The target is a bacterial riboflavin synthase, the enzyme that catalyses the final step of vitamin B2 biosynthesis. The binder is a nanobody, a single antibody domain that meets its target mainly through three loops, CDR1, CDR2 and CDR3. Neither the complexes nor the binding effects described here come from experiment: all are computed, and whether any of these designs binds in reality is unknown. Residues are numbered sequentially along each chain as shown.

Target, riboflavin synthase: MFTGIIEKVGKINSIEANRFVISHDFEESFELGESIALNGMCATVVEFSSNDISVDIIQESRKLTTFGTAQPRDLVNLERAAKIGHRNSGHNVTGHIDEVGEIIKLEWIEDFWLVRVKINPLHRAWLVHKGSVALEGISLTVSGVSDLKANDAWFEVSIIPHTWEHTTLKTRAVGDKVNVEFDILGKYALNQV

Starting nanobody: QVQLVESGGGLVQAGGSLRLSCAASGYTLSTHAMGWYRQAPGKERELVAGIRRTGDILYYADSVKGRFTISRDNAKNTVYLQMNSLKPEDTAVYYCAAPGPDNPYGLYWGQGTQVTVSS

The predicted pose of the binder on its target:
């Protein structure tokens, strides 16, 4: 279980077959088998040091996430699995990516960044205005959505400077692919309307 | 050569049941969400039910909640729509849909199957 609050930003040092080696600067040591979210995708730590972790990302997960096109030197949002009793300031994030979206708009608007993400129309049915979504593992509030019947489906999020500066979002541009996980709990609560 | 083929439609009396099937070929359903849409005469096509690749329910329209059940069988590469307690207003052409292999932001459609519910 994750919260969508990014703890660190790492970098992909190497990719060999399915093995990804990712840098980190966490002070607390890892354990073998520990869960970590990588750009919002849940992965299992199979090797670690004070400076890096190794995970195996199988072909199915690479096809379903941005890790299918990831390259060495790419930055990665990191979140370690939530501890029992820890405060959740985000929302419930499973680490199972629903689709790879595409950034189609990115603007600074007075005091926040507006990011519009193109998604499949089927998944649009799961979104509600002011609900939660995880974008690259980042828990965000939906500030806009396309018409439910529109063929060109999208959602927007408004991102405060702190989140922009402390995640991989500051390195993104229009056309970039991003991992998206929709909030099933938020949909349940809001669909009562 | 991607194809989605619906079957199981027909004429049924109100209160009856039908089970629609959507068989996929050239396309692996286990890696994608799937949906059933319908289009009644004179109306726009609407999403009726959706199912996540993991089998979790993505969506039911309010008009069908409690009566329709979407399910998937990944071994048979098939998605189902069980329709119970059918009403005349359920009369429509039913389509299955999935994200397209060449355009993940668009929908790939089957040919549709007619469901007609008589009073």
């Amino acid at each position: 279980m994750f919260t969508g609050i990014i703890e660190k930003v790492g970098k992909i040092n190497s990719i060999e077959a399915n093995r990804f080696v990712i840098s980190h600067d966490f002070e607390e040591s890892f354990e073998l088998g520990e869960s970590i979210a990588l750009n919002g995708m849940c992965a299992t730590v199979v090797e670690f040091s004070s400076n890096d972790i190794s995970v195996d990302i199988i072909q199915e997960s690479r096809k379903l996430t941005t890790f299918g096109t990831a390259q060495p030197r790419d930055l990665v949002n990191l979140e370690r699995a939530a501890k029992i009793g820890h405060r959740n300031s985000g929302h419930n994030v499973t680490g199972h990516i629903d689709e790879v979206g595409e950034i189609i708009k990115l603007e600074w608007i007075e005091d926040f960044w507006l990011v519009r993400v193109k998604i499949n129309p089927l998944h649009r049915a799961w979104l509600v205005h002011k609900g939660s979504v995880a974008l690259e593992g980042i828990s965000l509030t939906v500030s806009g959505v396309s018409d439910l019947k529109a063929n060109d489906a999208w959602f927007e999020v408004s991102i405060i400077p702190h989140t922009w500066e402390h995640t991989t979002l500051k390195t993104r541009a229009v056309g970039d692919k991003v991992n998206v996980e929709f909030d099933i709990l938020g949909k349940y609560a809001l669909n009562q309307v | 050569q991607v194809q989605l083929v619906e079957s199981g439609g027909g004429l049924v009396q109100a209160g009856g049941s039908l089970r629609l099937s959507c068989a996929a070929s050239g396309y692996t359903l286990s890696t994608h969400a799937m949906g059933w849409y319908r289009q009644a005469p004179g109306k726009e096509r609407e999403l009726v039910a959706g199912i996540r690749r993991t089998g979790d329910i993505l969506y039911y329209a309010d008009s069908v909640k409690g009566r329709f059940t979407i399910s998937r069988d990944n071994a048979k590469n098939t998605v189902y729509l069980q329709m119970n307690s059918l009403k005349p207003e359920d009369t429509a052409v039913y389509y299955c849909a999935a994200p397209g292999p060449d355009n993940p932001y668009g929908l790939y459609w089957g040919q549709g199957t007619q469901v007609t519910v008589s009073s």

The site on the target combines a greasy surface with polar and charged edges. Pro121, Leu122, Ala125 and Trp126 supply most of the nonpolar area, with His123 among them, while Leu64 and Glu60 lie on another helix. Asp98, Glu99 and Glu102 bring negative charge, and Lys118 and Lys177 bring positive charge. In the starting model, the binder's Arg52 (CDR2) forms a salt bridge with target Asp98 and rests against Trp126, while the side chain of its Arg53 hydrogen-bonds to the backbone of Ile97. Binder residues Ala33, Leu47 and Leu58 cover target Leu122. From CDR3, the side chain of Tyr105 hydrogen-bonds to the backbone of target Val100, and Pro104 and Gly106 use their own backbones to hydrogen-bond to Asn120.

The first candidate carries T31L, a change in CDR1. In terms of binding, T31L is predicted to be an improvement over the starting design. Thr31 of the binder makes only slight contact with target Leu64, whereas Leu31 lies against both Leu64 and Glu60. The larger, nonpolar side chain probably suits the leucine it faces. T31L is carried forward, and the design that holds it becomes the current lead.

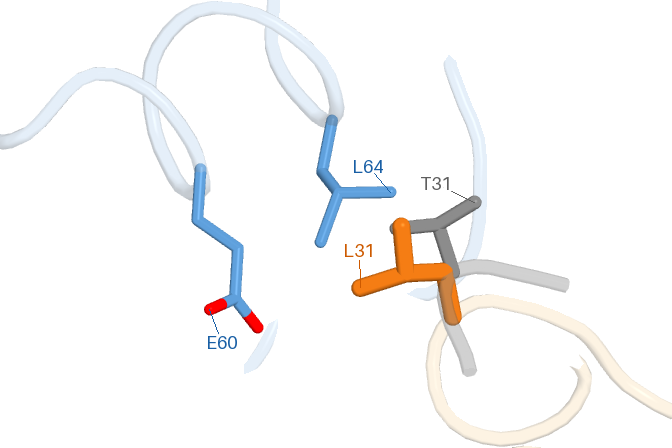
T31L in CDR1, with the old side chain in gray, the new one in orange and target residues Glu60 and Leu64 in blue. Dashes in these pictures mark polar contacts in a single prediction; the text counts only contacts that most of the models share.

The next candidate combines two CDR2 changes, G50Y and D56Y. Versus the current lead, the G50Y, D56Y variant is probably much the weaker binder. In the lead, Gly50 only grazes target Trp126 and Asp56 only grazes Ile184, so little direct contact is at stake. Neither new tyrosine settles into a dependable position in the model. Two small or medium side chains become large ones, and the site may lack room for that bulk, but the pair does not show which change does the harm. The lead stands.

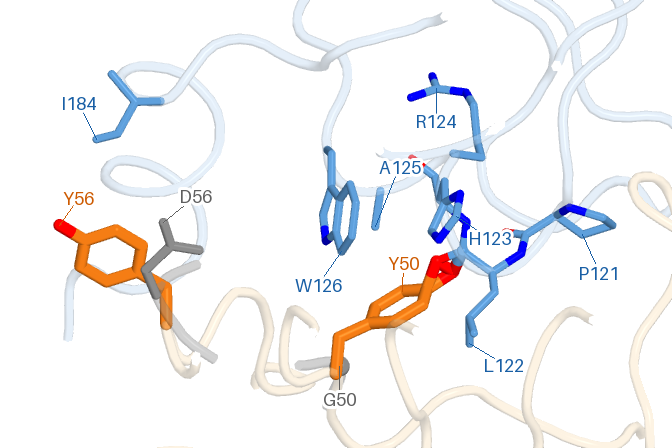
G50Y and D56Y in CDR2, drawn with target residues including Leu122, Trp126 and Ile184.

L107Y alters CDR3. Swapped into the current lead, the L107Y change is predicted to impair binding to the target severely. Leu107 of the binder rests against target Pro121, a contact between two nonpolar side chains, and the model gives no reliable placement for Tyr107. Tyrosine is bulkier and more polar than leucine, which may be what this spot does not accept. The lead is unchanged.

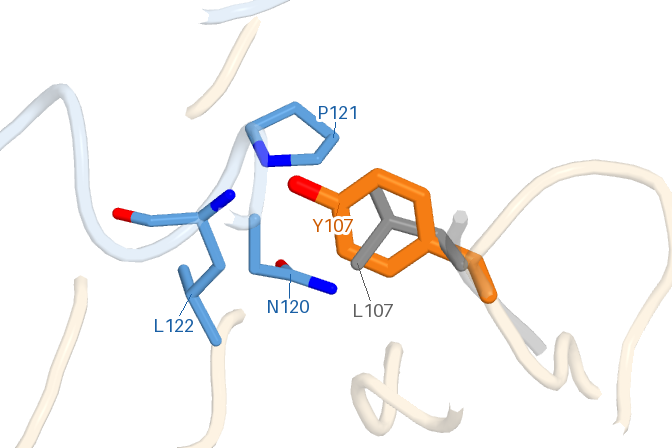
L107Y in CDR3, laid onto the earlier design's pose, with target residues Asn120, Pro121 and Leu122.

Y59R falls at the end of CDR2. For this variant, the predicted affinity shows a large loss against the current lead. Tyr59 of the binder lies against target Ala125, and Arg59 finds no trustworthy position there. Exchanging an aromatic ring for a positive charge beside a small nonpolar residue is a plausible cause. The change is not kept.

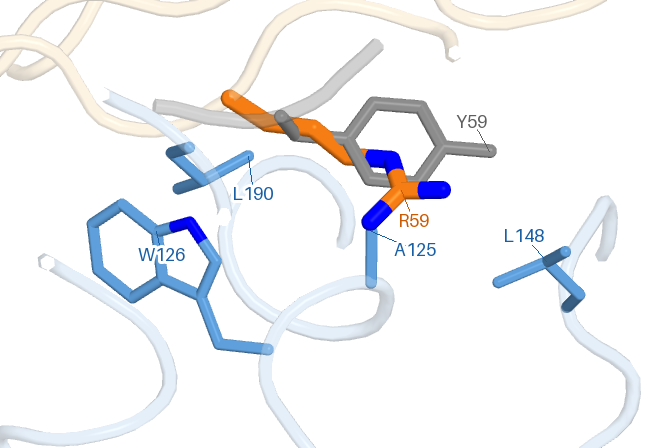
Y59R in CDR2, with target residues Ala125, Trp126, Leu148 and Leu190.

It is Y105R, in CDR3, that is evaluated next, and the resulting binder is predicted to be a far looser binder of the target than the current lead. Tyr105 is among the best-connected binder residues: its side chain hydrogen-bonds to the backbone of target Val100 and lies against Gly101, Glu102, Lys118 and Ile119. No firm placement emerges for Arg105. Arginine lacks the aromatic ring, and its charge, even with Glu102 nearby, does not seem to compensate. The lead keeps Tyr105.

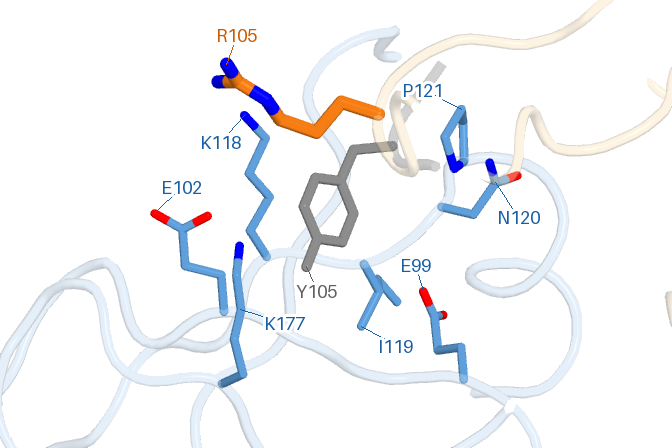
Y105R in CDR3, laid onto the earlier design's pose, with target residues including Glu102, Lys118 and Ile119.

G50W in CDR2 and P99Y in CDR3 are tried together. In terms of binding, G50W, P99Y is predicted to be a large step backward from the current lead. Gly50 has only its slight contact with target Trp126, and Pro99 sits against Asn120. The model cannot settle either new side chain. Both replacements are much larger, so crowding is a reasonable suspicion, though the blame cannot be divided between them. Neither is carried forward.

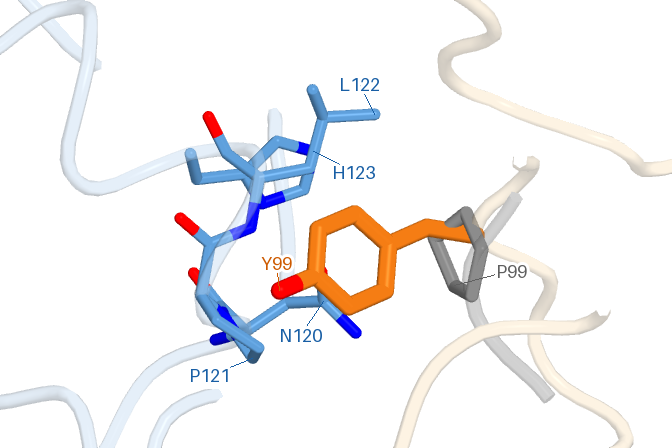
P99Y in CDR3, laid onto the earlier design's pose, with target residues Asn120, Pro121, Leu122 and His123.

G55F changes the CDR2 loop. Versus the current lead, the G55F variant is probably the stronger binder. Gly55 has no lasting contact with the target, while Phe55 covers Thr94 and His96. Nearby, binder Thr54 gains a hydrogen bond to target Asp98, although Ile57 gives up its contact with Trp126. The likely benefit is the added nonpolar, aromatic surface where glycine offers none. G55F joins T31L in the current lead.

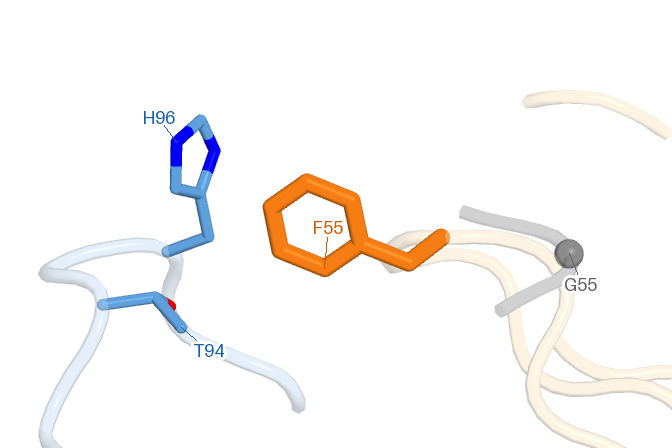
G55F in CDR2, with target residues Thr94 and His96.

Y105V returns to the CDR3 tyrosine. Swapped into the current lead, the Y105V change is predicted to impair binding to the target severely. In this lead the Tyr105 side chain hydrogen-bonds to the backbone of both Val100 and Glu102 of the target. Val105 has no well-defined place in the model. Valine is smaller and its side chain cannot hydrogen-bond, so it probably replaces little of what tyrosine provides. The lead stays as it is.

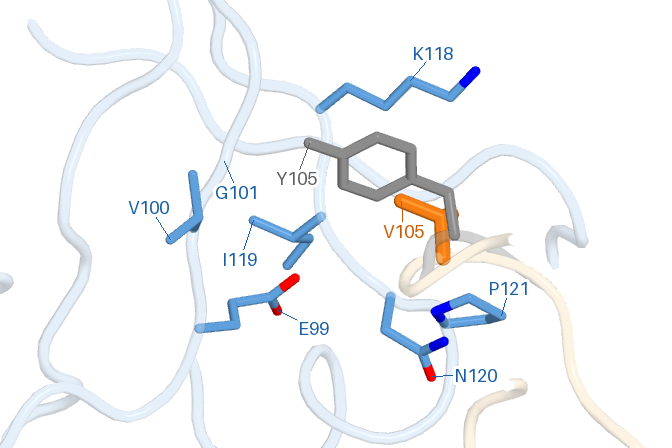
Y105V in CDR3, laid onto the earlier design's pose, with target residues including Val100, Lys118 and Ile119.

P104Y affects a neighbouring CDR3 residue. For this variant, the predicted affinity again shows a large loss against the current lead. Pro104 contributes a hydrogen bond from its own backbone to target Asn120, and the model offers no secure position for Tyr104. Because tyrosine also has a backbone that could make such a bond, the contacts alone do not explain the result; the much larger side chain may be disruptive. Pro104 is retained.

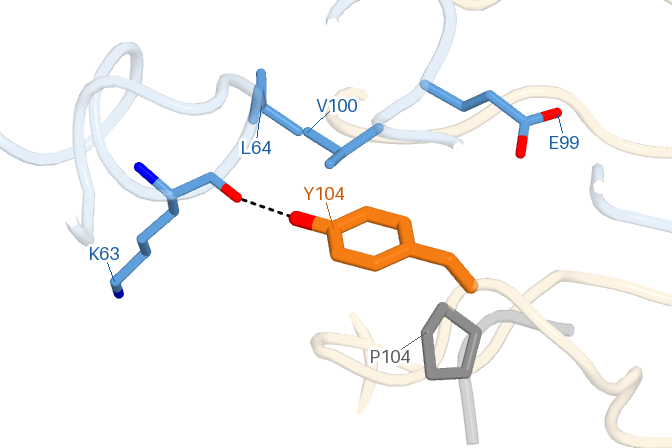
P104Y in CDR3, with target residues Lys63, Leu64, Glu99 and Val100.

It is Y105D that is evaluated here, and the resulting binder is predicted to be a far looser binder of the target than the current lead. The contacts at risk are those of Tyr105 with target Val100, Gly101, Glu102, Lys118 and Ile119, and Asp105 is not placed with any certainty. Aspartate is short, carries a negative charge and has no ring, and target Glu102 close by is likely to make that charge unwelcome. The change is dropped.

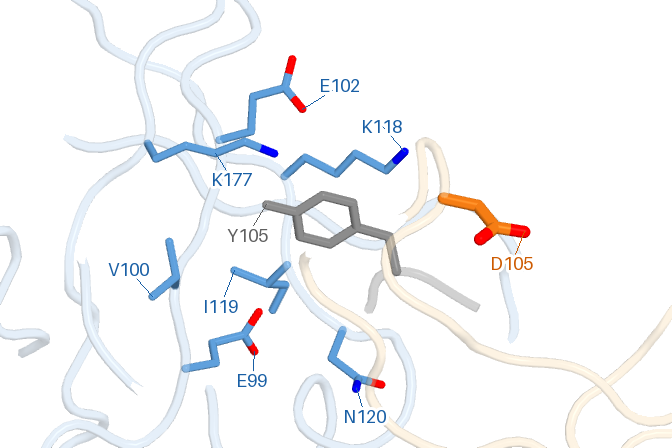
Y105D in CDR3, with target residues including Val100, Glu102, Lys118 and Lys177.

The next candidate joins T54V in CDR2 with G106E in CDR3. In terms of binding, T54V, G106E is predicted to be an improvement over the current lead. Thr54 lies against target His96 and hydrogen-bonds to Asp98; Val54 gives up that bond but rests against both residues. Glu106 keeps the backbone hydrogen bond to Asn120 that Gly106 makes. Elsewhere, binder Ala33 loses a contact with Trp126. The listed contacts do not clearly account for the gain, and it cannot be assigned to either change. Both enter the current lead.

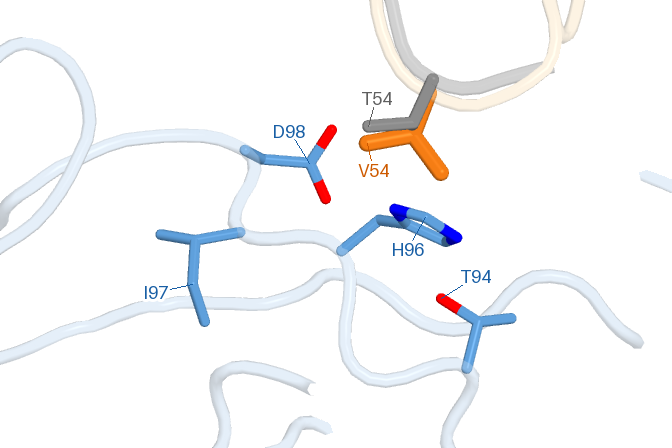
T54V in CDR2, with target residues Thr94, His96, Ile97 and Asp98.

Y105H places another aromatic residue in CDR3. Versus the current lead, the Y105H variant is probably the weaker binder, though the predicted drop is smaller than for the other replacements tried here. His105 keeps every listed contact of Tyr105, including the side-chain hydrogen bond to the backbone of target Val100, so the contacts do not explain the loss. Histidine's smaller, more polar ring may simply fill the space less well. Tyr105 remains.

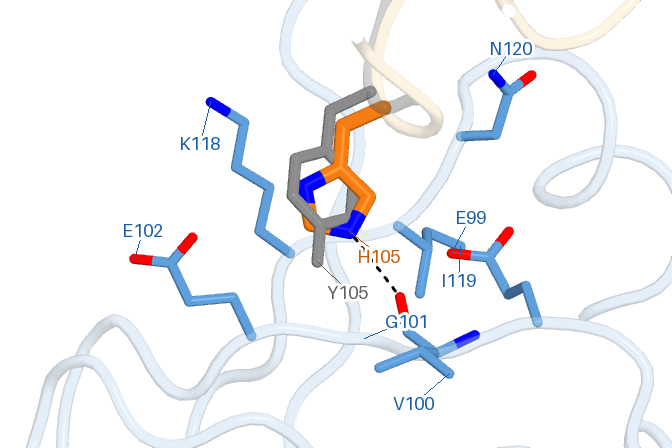
Y105H in CDR3, with target residues including Val100, Glu102, Lys118 and Ile119.

Y105E and L107S change two CDR3 residues at once. Swapped into the current lead, the Y105E, L107S change is predicted to impair binding to the target severely. The lead's Tyr105 reaches target residues from Val100 to Ile119, and its Leu107 covers Pro121; neither replacement is positioned convincingly. A ring gives way to a negative charge and a nonpolar side chain to a small polar one, so both exchanges may contribute, but their shares are unknown. The lead is unaltered.

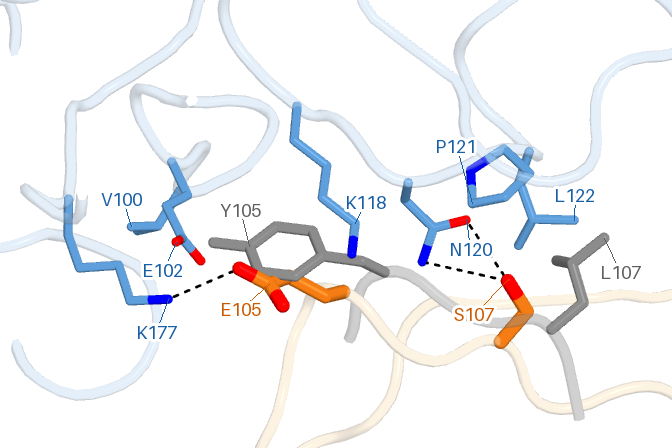
Y105E and L107S in CDR3, with target residues including Val100, Glu102, Lys118 and Pro121.

R53K and F55Q are paired in CDR2. For this variant, the predicted affinity is at parity with the current lead. The side chain of Lys53 keeps the hydrogen bond to the backbone of target Ile97 and touches Asp98, but loses Arg53's contact with Leu64. Gln55 only skims Thr94 and Ile184, where Phe55 covers Thr94 and His96. Lysine preserves the positive charge, which may help to hold binding level, although the pair could also hide opposing effects. The lead is kept.

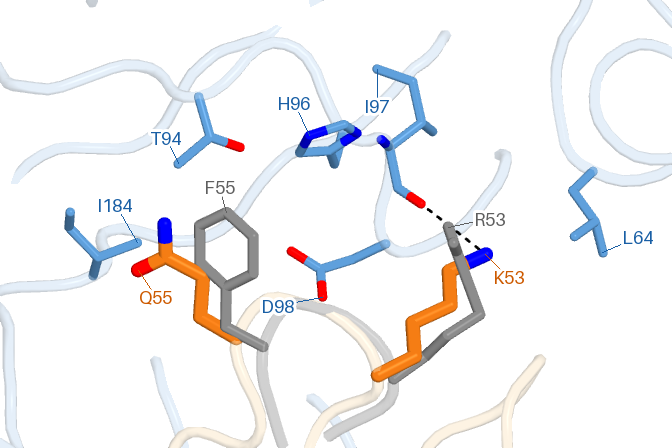
R53K and F55Q in CDR2, with target residues including Leu64, His96, Asp98 and Ile184.

V54Q in CDR2 is combined with P99T in CDR3. It is this pair that is evaluated, and the resulting binder is predicted to be a looser binder of the target than the current lead. Gln54 stays against target His96 but loses Asp98. Thr99 keeps Asn120 and adds Leu122, while Tyr105 gains a side-chain hydrogen bond to the backbone of Glu102 and Leu107 gains contact with Leu122. On balance the contacts increase, so they do not explain the loss, and neither change can be singled out. The lead remains in place.

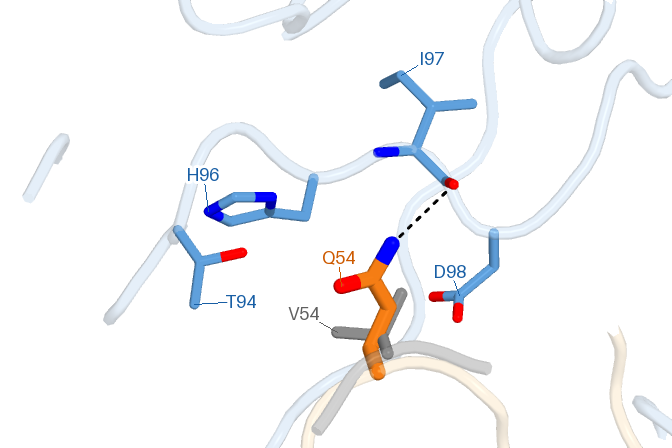
V54Q in CDR2, with target residues Thr94, His96, Ile97 and Asp98.

G35S changes a CDR1 residue. In terms of binding, G35S is predicted to be a large step backward from the current lead. Gly35 makes only a faint contact with target Leu122, and Ser35 is not modelled in a reliable position. Serine is only slightly larger but also polar, and there may be no space for even that small addition. The change is not adopted.

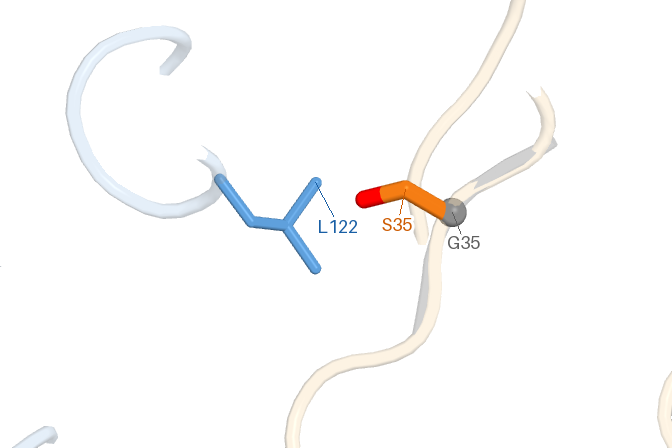
G35S in CDR1, laid onto the earlier design's pose, with target residue Leu122.

The overall best is therefore the lead carrying T31L, G55F, T54V and G106E, which is predicted to bind far better than the starting design.

Final nanobody: QVQLVESGGGLVQAGGSLRLSCAASGYTLSLHAMGWYRQAPGKERELVAGIRRVFDILYYADSVKGRFTISRDNAKNTVYLQMNSLKPEDTAVYYCAAPGPDNPYELYWGQGTQVTVSS

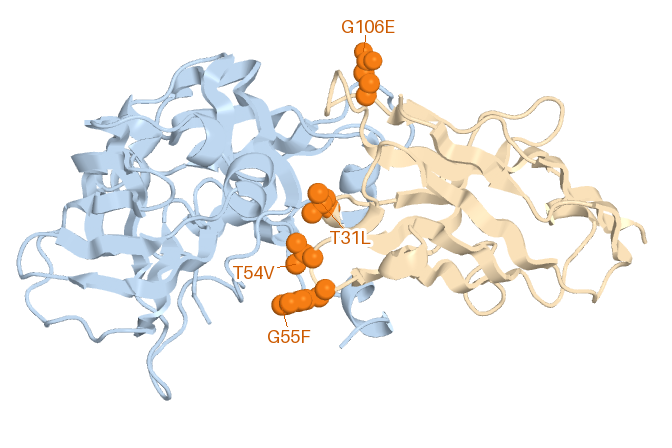
The whole final complex, with the target in pale blue, the binder in pale orange and the side chains that differ from the start as orange spheres.

Taken together, the predictions favor a binder that covers the target's nonpolar surface and keeps a few well-placed polar contacts. The clearest requirement is tyrosine at binder position 105: arginine, valine and aspartate each cost a great deal, and histidine costs less but still weakens the design. Leucine at 107, against target Pro121, and tyrosine at 59, against Ala125 and Trp126, also appear important; tyrosine at 107 and arginine at 59 are to be avoided. Proline at 104 and glycine at 35 are best left alone, and large aromatics at 50 look risky, although both were tested only alongside other changes.

At the CDR1 and CDR2 edge, a nonpolar side chain at 31 suits target Leu64. Phenylalanine at 55 improves on glycine, yet glutamine there, paired with R53K, is predicted to do equally well, so an aromatic may not be essential. A basic residue at 53 fits the hydrogen bond to Ile97, and Arg52, never varied, holds the salt bridge to Asp98. Valine at 54 and glutamate at 106 are favored only as a pair, and the lessons at 99 are equally tentative, since both replacements of that proline came with a second change.